The target was an HNH domain-containing protein from Eubacteriales.

Target sequence: MARSIMQVGRYCYICKKEYNLYTTTNLEEHHVFGGPLRSLSEHYGLKVYLCHRHHNEPPTGVHFDATARWRLERDAKRAFDQRHGAGMLDKLIKKVQEDKADAV

Starting minibinder sequence: SRLVRELLKSVRNAKGISEATRQELLNFINENKEYAEYEPEVKMEFIELIIGVIKNLIQSGKWDSKEANKIIKKLKKAKKKQFRKFLKMLQ

Computed backbone of the complex, before any changes:
């Protein structure tokens, strides 16, 4: 579907950011904003590749590490806002969340 | 793209690398080759990714550093060419 706006190519985003290492094996795609926001992440390319250690393995995997999740959200916001305008991701997320809450 | 064709040819003809490692690198280049069709700044990041993977192979002992550095030098020249294209696009 959409390409990531956060990285060019298939490598673990966190390995590169934290250790300057191109880890290219055992990669899984991770949508930075999940659940009800997953389609927004896919549509705008707010997604990265992560190795197993950084995706789904305690204690450093993003599913177990809130700080790592926060850093990815920060980076996605920065990348989005560079393309679409300051504060625009926050506004879009609020609109999507309001629309889903109003559907009932 | 001409960059990808020349890179693939260089890797196919490379010395100091096992056939298994050569095939892994060729597969990786093909997996990521679409980025060579984008804007010069994206193409530069693609080149840096390939250089990074080649450096991993050198550091792990899977590719002779003298032979691998021949390809890295070609890639650095290609990156400089893309940087000049990027500067022209800013005009």
């Amino acid at each position: 579907m959409a390409r990531s706006i956060m990285q060019v190519g298939r490598y673990c985003y966190i390995c590169k950011k934290e250790y300057n290492l191109y880890t290219t094996t055992n990669l899984e795609e991770h949508h930075v904003f999940g659940g009800p926001l997953r389609s927004l992440s896919e549509h705008y390319g707010l997604k990265v590749y992560l190795c197993h250690r950084h995706h789904n393995e305690p204690p450093t995997g993003v599913h177990f590490d809130a700080t790592a999740r926060w850093r990815l959200e920060r980076d996605a916001k920065r990348a989005f806002d560079q393309r679409h305008g300051a504060g625009m991701l926050d506004k879009l997320i609020k609109k999507v969340q309001e629309d889903k809450a109003d559907a009932v | 793209s001409r960059l990808v064709r020349e890179l693939l040819k260089s890797v196919r003809n490379a010395k100091g690398i096992s056939e298994a490692t050569r095939q892994e690198l060729l597969n990786f280049i093909n997996e990521n080759k679409e980025y060579a069709e984008y804007e010069p700044e994206v193409k530069m990041e693609f080149i840096e990714l390939i250089i990074g993977v080649i450096k991993n192979l050198i550091q792990s002992g899977k590719w002779d550093s003298k032979e691998a550095n021949k390809i890295i030098k070609k890639l650095k020249k290609a990156k400089k060419k893309q940087f000049r294209k990027f500067l022209k696009m800013l005009q």

Nothing was measured at the bench; every structure and every effect on binding was predicted by a model.

The first trial made the substitution N32L in helix 2 of the binder. The starting design could not be placed reliably on the target, so N32 had no assignable partners. With leucine there, the binder was predicted to grip more loosely, and the substitution was dropped. The variant could not be placed either, leaving no contacts to explain the result.

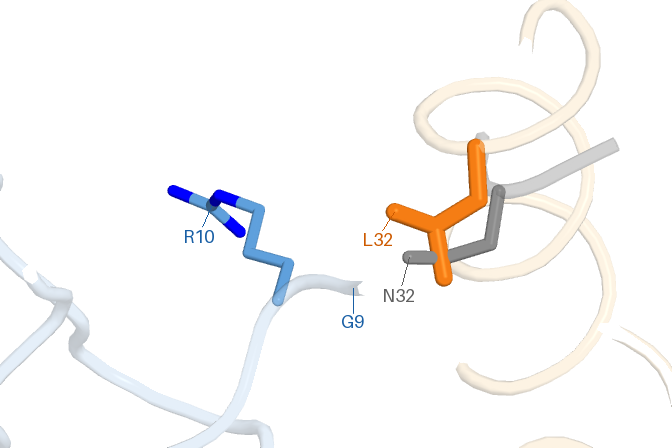
Binder substitution N32L near target G9 and R10, with the old side chain gray, the new one orange and the target residues blue. Here and below, any dashes link polar atoms that lie close in one sampled model; the text follows the consensus of the predictions, so the two can differ.

Trial 2 made Y35Q, replacing a helix 2 tyrosine whose contacts were likewise undefined. In predicted binding, the advantage lay with the starting design. No dependable pose emerged, so it could only be conjectured that the aromatic ring had been useful.

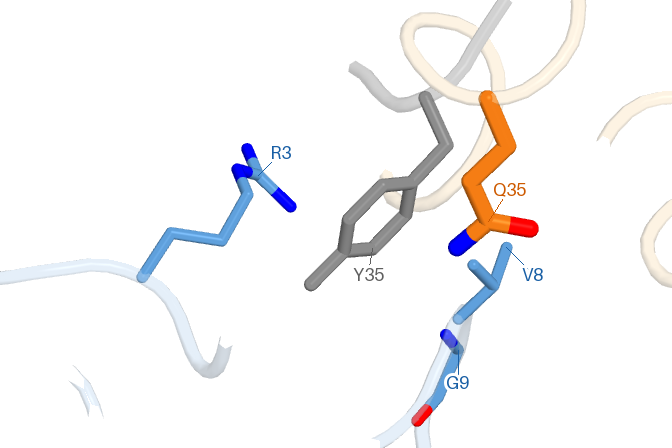
Binder substitution Y35Q, with target R3, V8 and G9.

Trial 3 made Y38E, putting an acidic side chain in place of a loop tyrosine, also without known partners. In a word, the predicted effect was neutral. The binder's placement remained uncertain, and Y38 was retained.

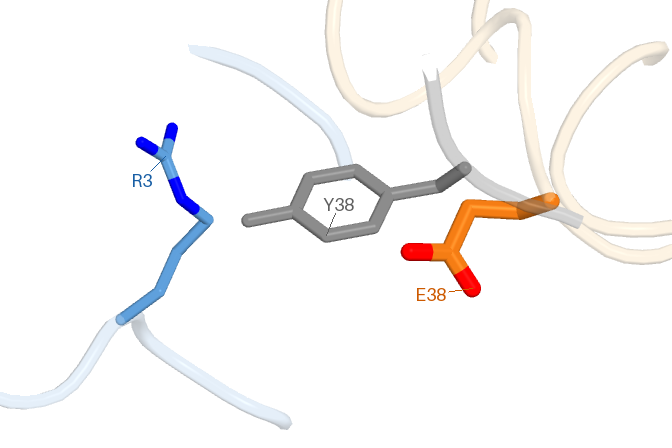
Binder substitution Y38E beside target R3.

Trial 4 returned to Y35 of the starting design with Y35F, which removed only the hydroxyl. Modelled engagement of the target was comparable, and tyrosine was kept. The pose was still unresolved, but the contrast with glutamine suggested that the ring mattered more than the hydroxyl.

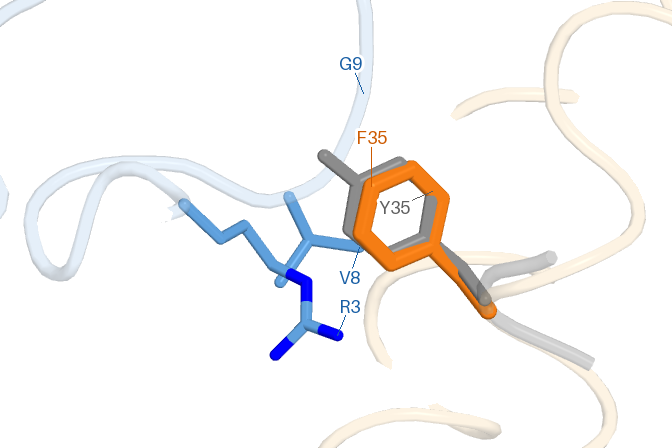
Binder substitution Y35F, with target R3, V8 and G9.

Trial 5 made N56Q in helix 3, adding one methylene to an amide side chain that had no defined contacts. Once this substitution was made, the binder was expected to hold the target far more tightly. The complex now had a credible pose, in which Q56 lay against target Y22 and hydrogen-bonded to its backbone. The extra length probably brought the amide within reach of that loop. This variant became the best design so far.

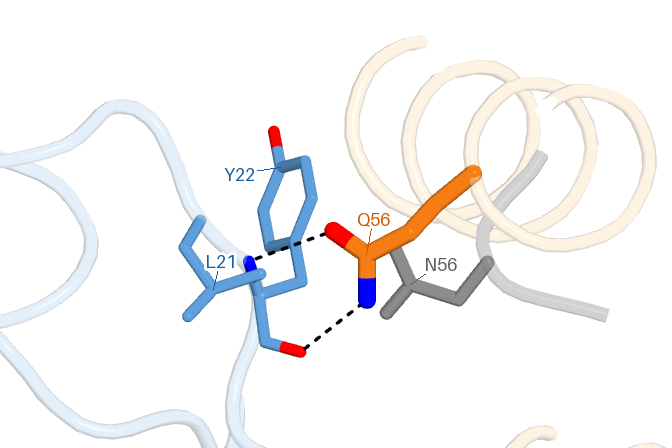
Binder substitution N56Q near target L21 and Y22.

Trial 6 made Q56L, exchanging the amide bonded to target Y22 for a hydrocarbon of similar size. The computed comparison favored the best design so far by a wide margin. The variant had no reliable pose, plausibly because leucine could offer packing but no side-chain hydrogen bond.

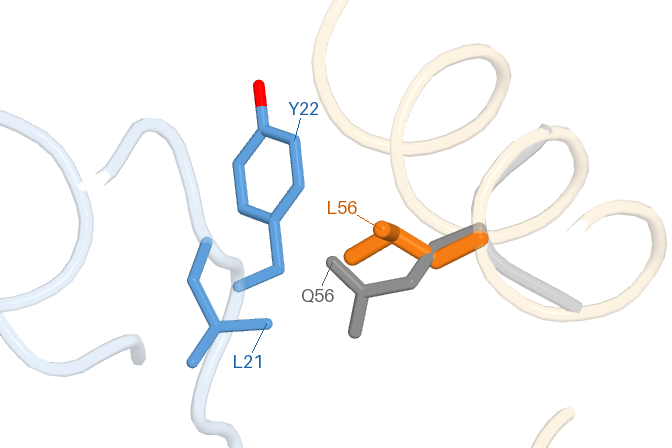
Binder substitution Q56L near target L21 and Y22.

Trial 7 replaced the same partner of target Y22 with a β-branched residue, Q56I. Put briefly, the prediction was far worse. The binder again lacked a dependable position, supporting the inference that hydrophobic contact could not stand in for the amide. Q56 stayed.

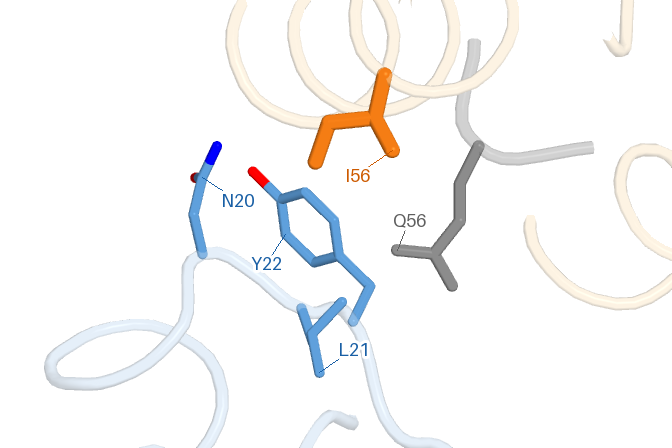
Binder substitution Q56I, with target N20, L21 and Y22.

Trial 8 made N32D. In the best design so far, N32 hydrogen-bonded to the backbone of target R10. Predicted engagement was greatly reduced, and asparagine was retained. D32 still bonded to that backbone and also touched target G9, so the contacts did not explain the decline. One possibility was the cost of stripping water from a charged carboxylate at the interface.

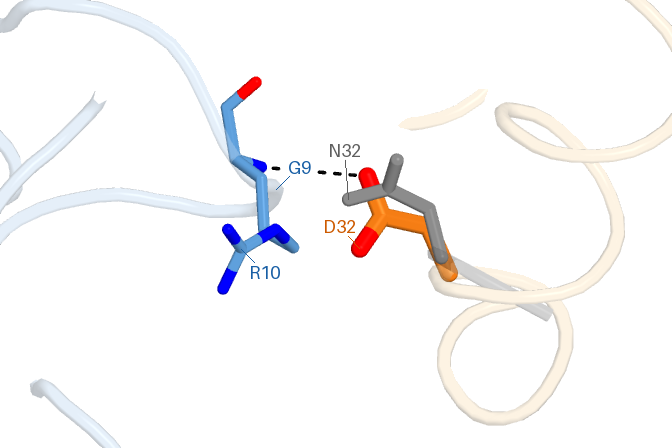
Binder substitution N32D beside target G9 and R10.

Trial 9 made V53F, enlarging a helix 3 residue that rested on target Y22. The resulting binder was predicted to grip about as tightly as the best design so far. F53 reached both Y22 and T24 of the target, but binder V42 lost contact with target V8. Gain and loss may have cancelled, and valine was kept.

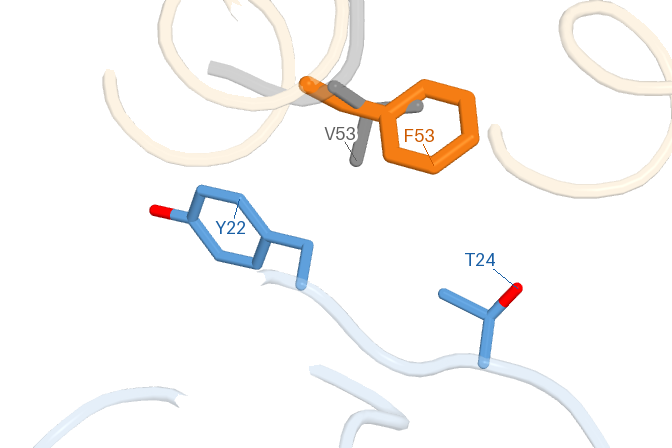
Binder substitution V53F, with target Y22 and T24.

Trial 10 combined Y38Q and Q56F. Y38 had lain against target R3, while Q56 had touched target Y22 and bonded to its backbone. The predicted advantage went heavily to the best design so far. The variant could not be positioned with confidence. Losing the Q56 amide was a likely cause, given the leucine and isoleucine results, although neither substitution was tested alone.

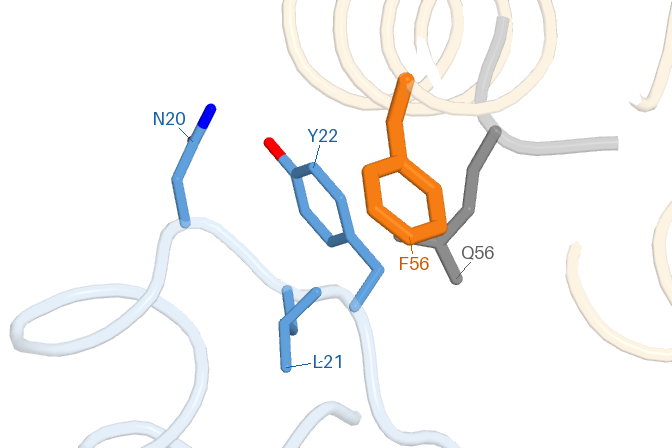
Binder substitution Q56F, with target N20, L21 and Y22.

Trial 11 made L49Y in helix 3, where leucine contacted target Y11 and Y22. The modelled outcome was, in short, much worse, and the substitution was discarded. No trustworthy pose remained to show why. The site may have been unable to accommodate the full length of tyrosine or its polar tip.

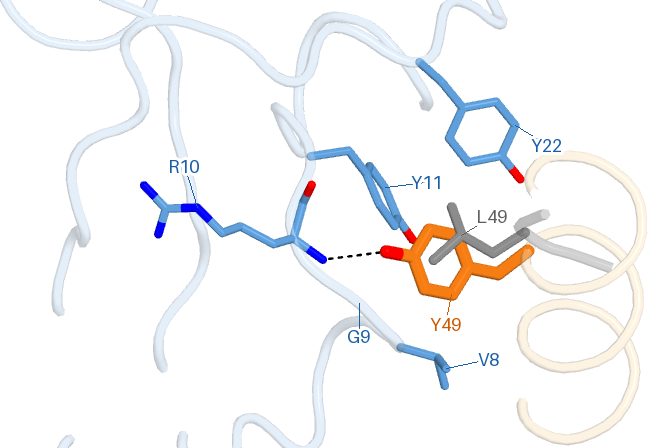
Binder substitution L49Y, with target V8, G9, R10, Y11 and Y22.

Trial 12 made L49P, again replacing the leucine that met target Y11 and Y22. Computed engagement was reduced relative to the best design so far, which was left unchanged. P49 touched the same tyrosines, so the cost probably lay elsewhere: proline lacks a backbone NH and may have distorted helix 3.

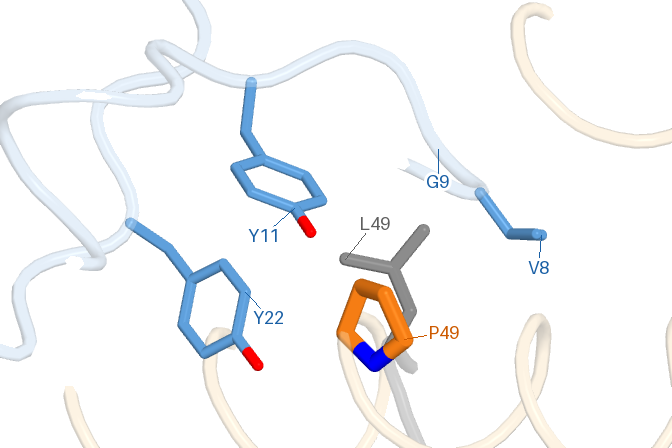
Binder substitution L49P, with target V8, G9, Y11 and Y22.

Trial 13 made F28V, shrinking a helix 2 side chain that leaned on target T24. With valine in place, the binder was predicted to grip more tightly. V28 still met T24, while binder Q56 gained contact with target L21 and binder L49 lost contact with target Y11. The smaller residue may have let the helices settle more favorably against the target loops. F28V was carried forward alongside N56Q.

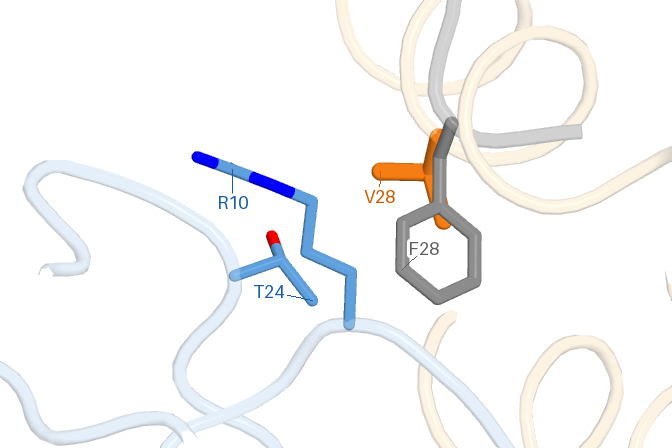
Binder substitution F28V near target R10 and T24.

Trial 14 paired E48K with L49F in helix 3. E48 had only grazed target Y22, whereas L49 had packed against it. Against the best design so far, the predicted advantage went to the variant, and both substitutions were adopted. K48 remained at the fringe of Y22, but F49 spread across target G9, Y11, Y22 and T24. This broader packing made phenylalanine the likelier contributor, although its effect was not separated from that of the neighboring charge reversal.

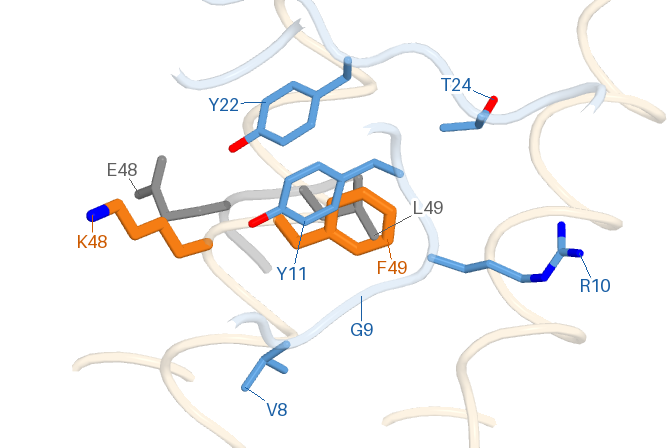
Binder substitutions L49F and E48K, with target V8, G9, R10, Y11, Y22 and T24.

Trial 15 tested Y35Q in this new background, where Y35 lay across target R3, V8 and G9. The prediction, in a word, was worse, and tyrosine stayed. Q35 touched only V8, suggesting that a narrow, flexible side chain could not cover the surface spanned by a flat ring.

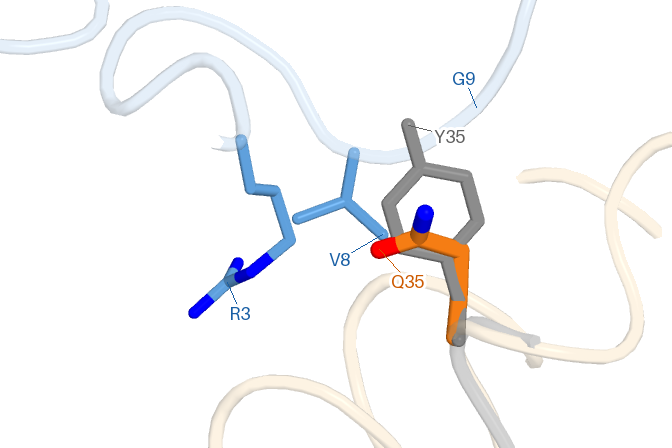
Binder substitution Y35Q beside target R3, V8 and G9.

Trial 16 made Y35R, exchanging the ring that covered target R3, V8 and G9 for a long cationic side chain. Modelled engagement fell far below that of the best design so far. R35 retained contact only with G9. Repulsion from target R3 may have compounded the lost packing, and the substitution was rejected.

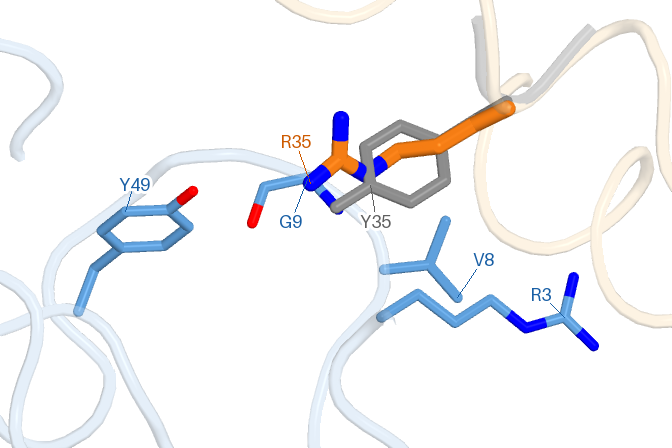
Binder substitution Y35R, with the target's R3, V8, G9 and Y49.

Trial 17 made F49Q, replacing the ring that contacted target G9, Y11, Y22 and T24. After this change the binder was expected to hold the target far more loosely, so F49 was kept. Q49 met only Y11 and Y22, and binder Y35 and Y38 both lost their packing against target R3. A new salt bridge from binder E31 to target R10 and renewed contact between binder Q56 and target L21 did not compensate. The nonpolar ring thus appeared to help seat the wider interface.

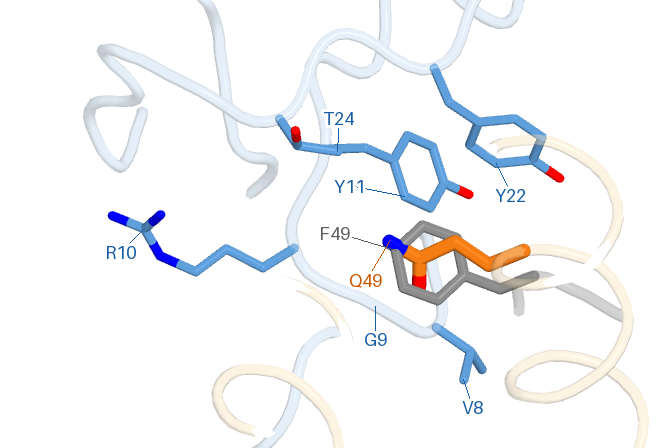
Binder substitution F49Q, with target V8, G9, R10, Y11, Y22 and T24.

Trial 18 combined K48L and F49Y. K48 had merely brushed target Y22, while F49 had sat among target G9, Y11, Y22 and T24. Predicted binding strongly favored the best design so far, and the variant had no reliable placement. K48L could have contributed, but tyrosine at position 49 had also fared badly alone in trial 11. This pointed to the hydroxyl, which may have clashed or been buried without a partner.

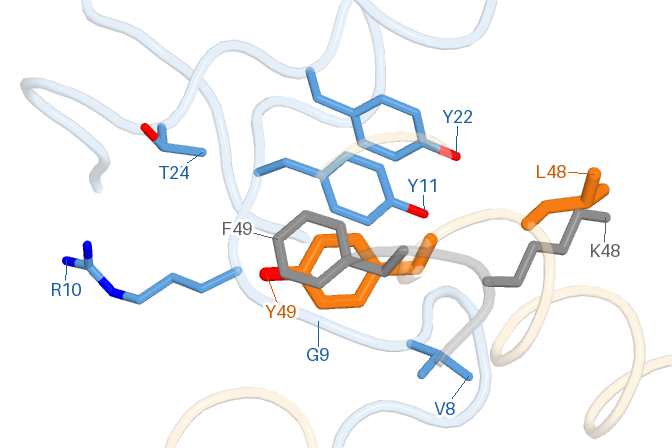
Binder substitutions F49Y and K48L, with target V8, G9, R10, Y11, Y22 and T24.

The best design overall carried F28V, E48K, L49F and N56Q. It was predicted to bind far better than the starting design, through a confidently modelled interface.

Final minibinder sequence: SRLVRELLKSVRNAKGISEATRQELLNVINENKEYAEYEPEVKMEFIKFIIGVIKQLIQSGKWDSKEANKIIKKLKKAKKKQFRKFLKMLQ

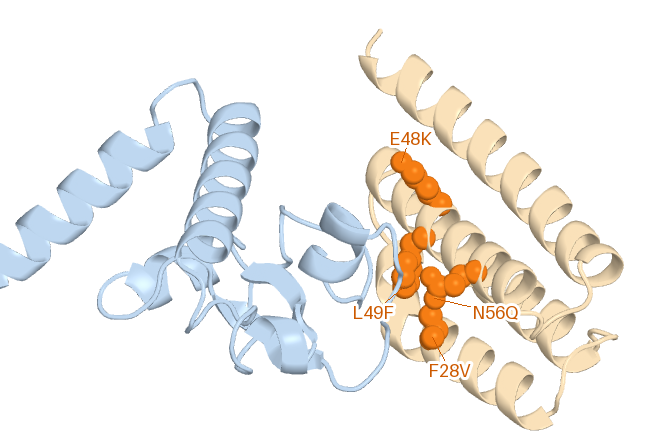
The whole final complex, with the target pale blue, the binder pale orange and the side chains that differ from the start shown as orange spheres.

Taken together, the predictions favored a binder that met the target's loops with aromatic rings for packing and neutral amides for backbone hydrogen bonds. Binder position 56 called for glutamine, apparently because it could reach the backbone of target Y22, and position 32 did best with asparagine, bonded to the backbone of target R10. Position 49 favored phenylalanine among target G9, Y11, Y22 and T24. Position 35 favored an aromatic ring over target R3, V8 and G9, although phenylalanine was compared with tyrosine only while the pose was uncertain. Valine was preferred to phenylalanine at position 28 and sufficed at 53. Binder Y38, V42 and E45 completed the packing around target R3 and V8, and binder E39 formed a salt bridge with R3, but the need for these contacts was not established. The predictions argued against asparagine or hydrophobic residues at 56, leucine or aspartate at 32, glutamine and especially arginine at 35, and tyrosine, glutamine or proline at 49.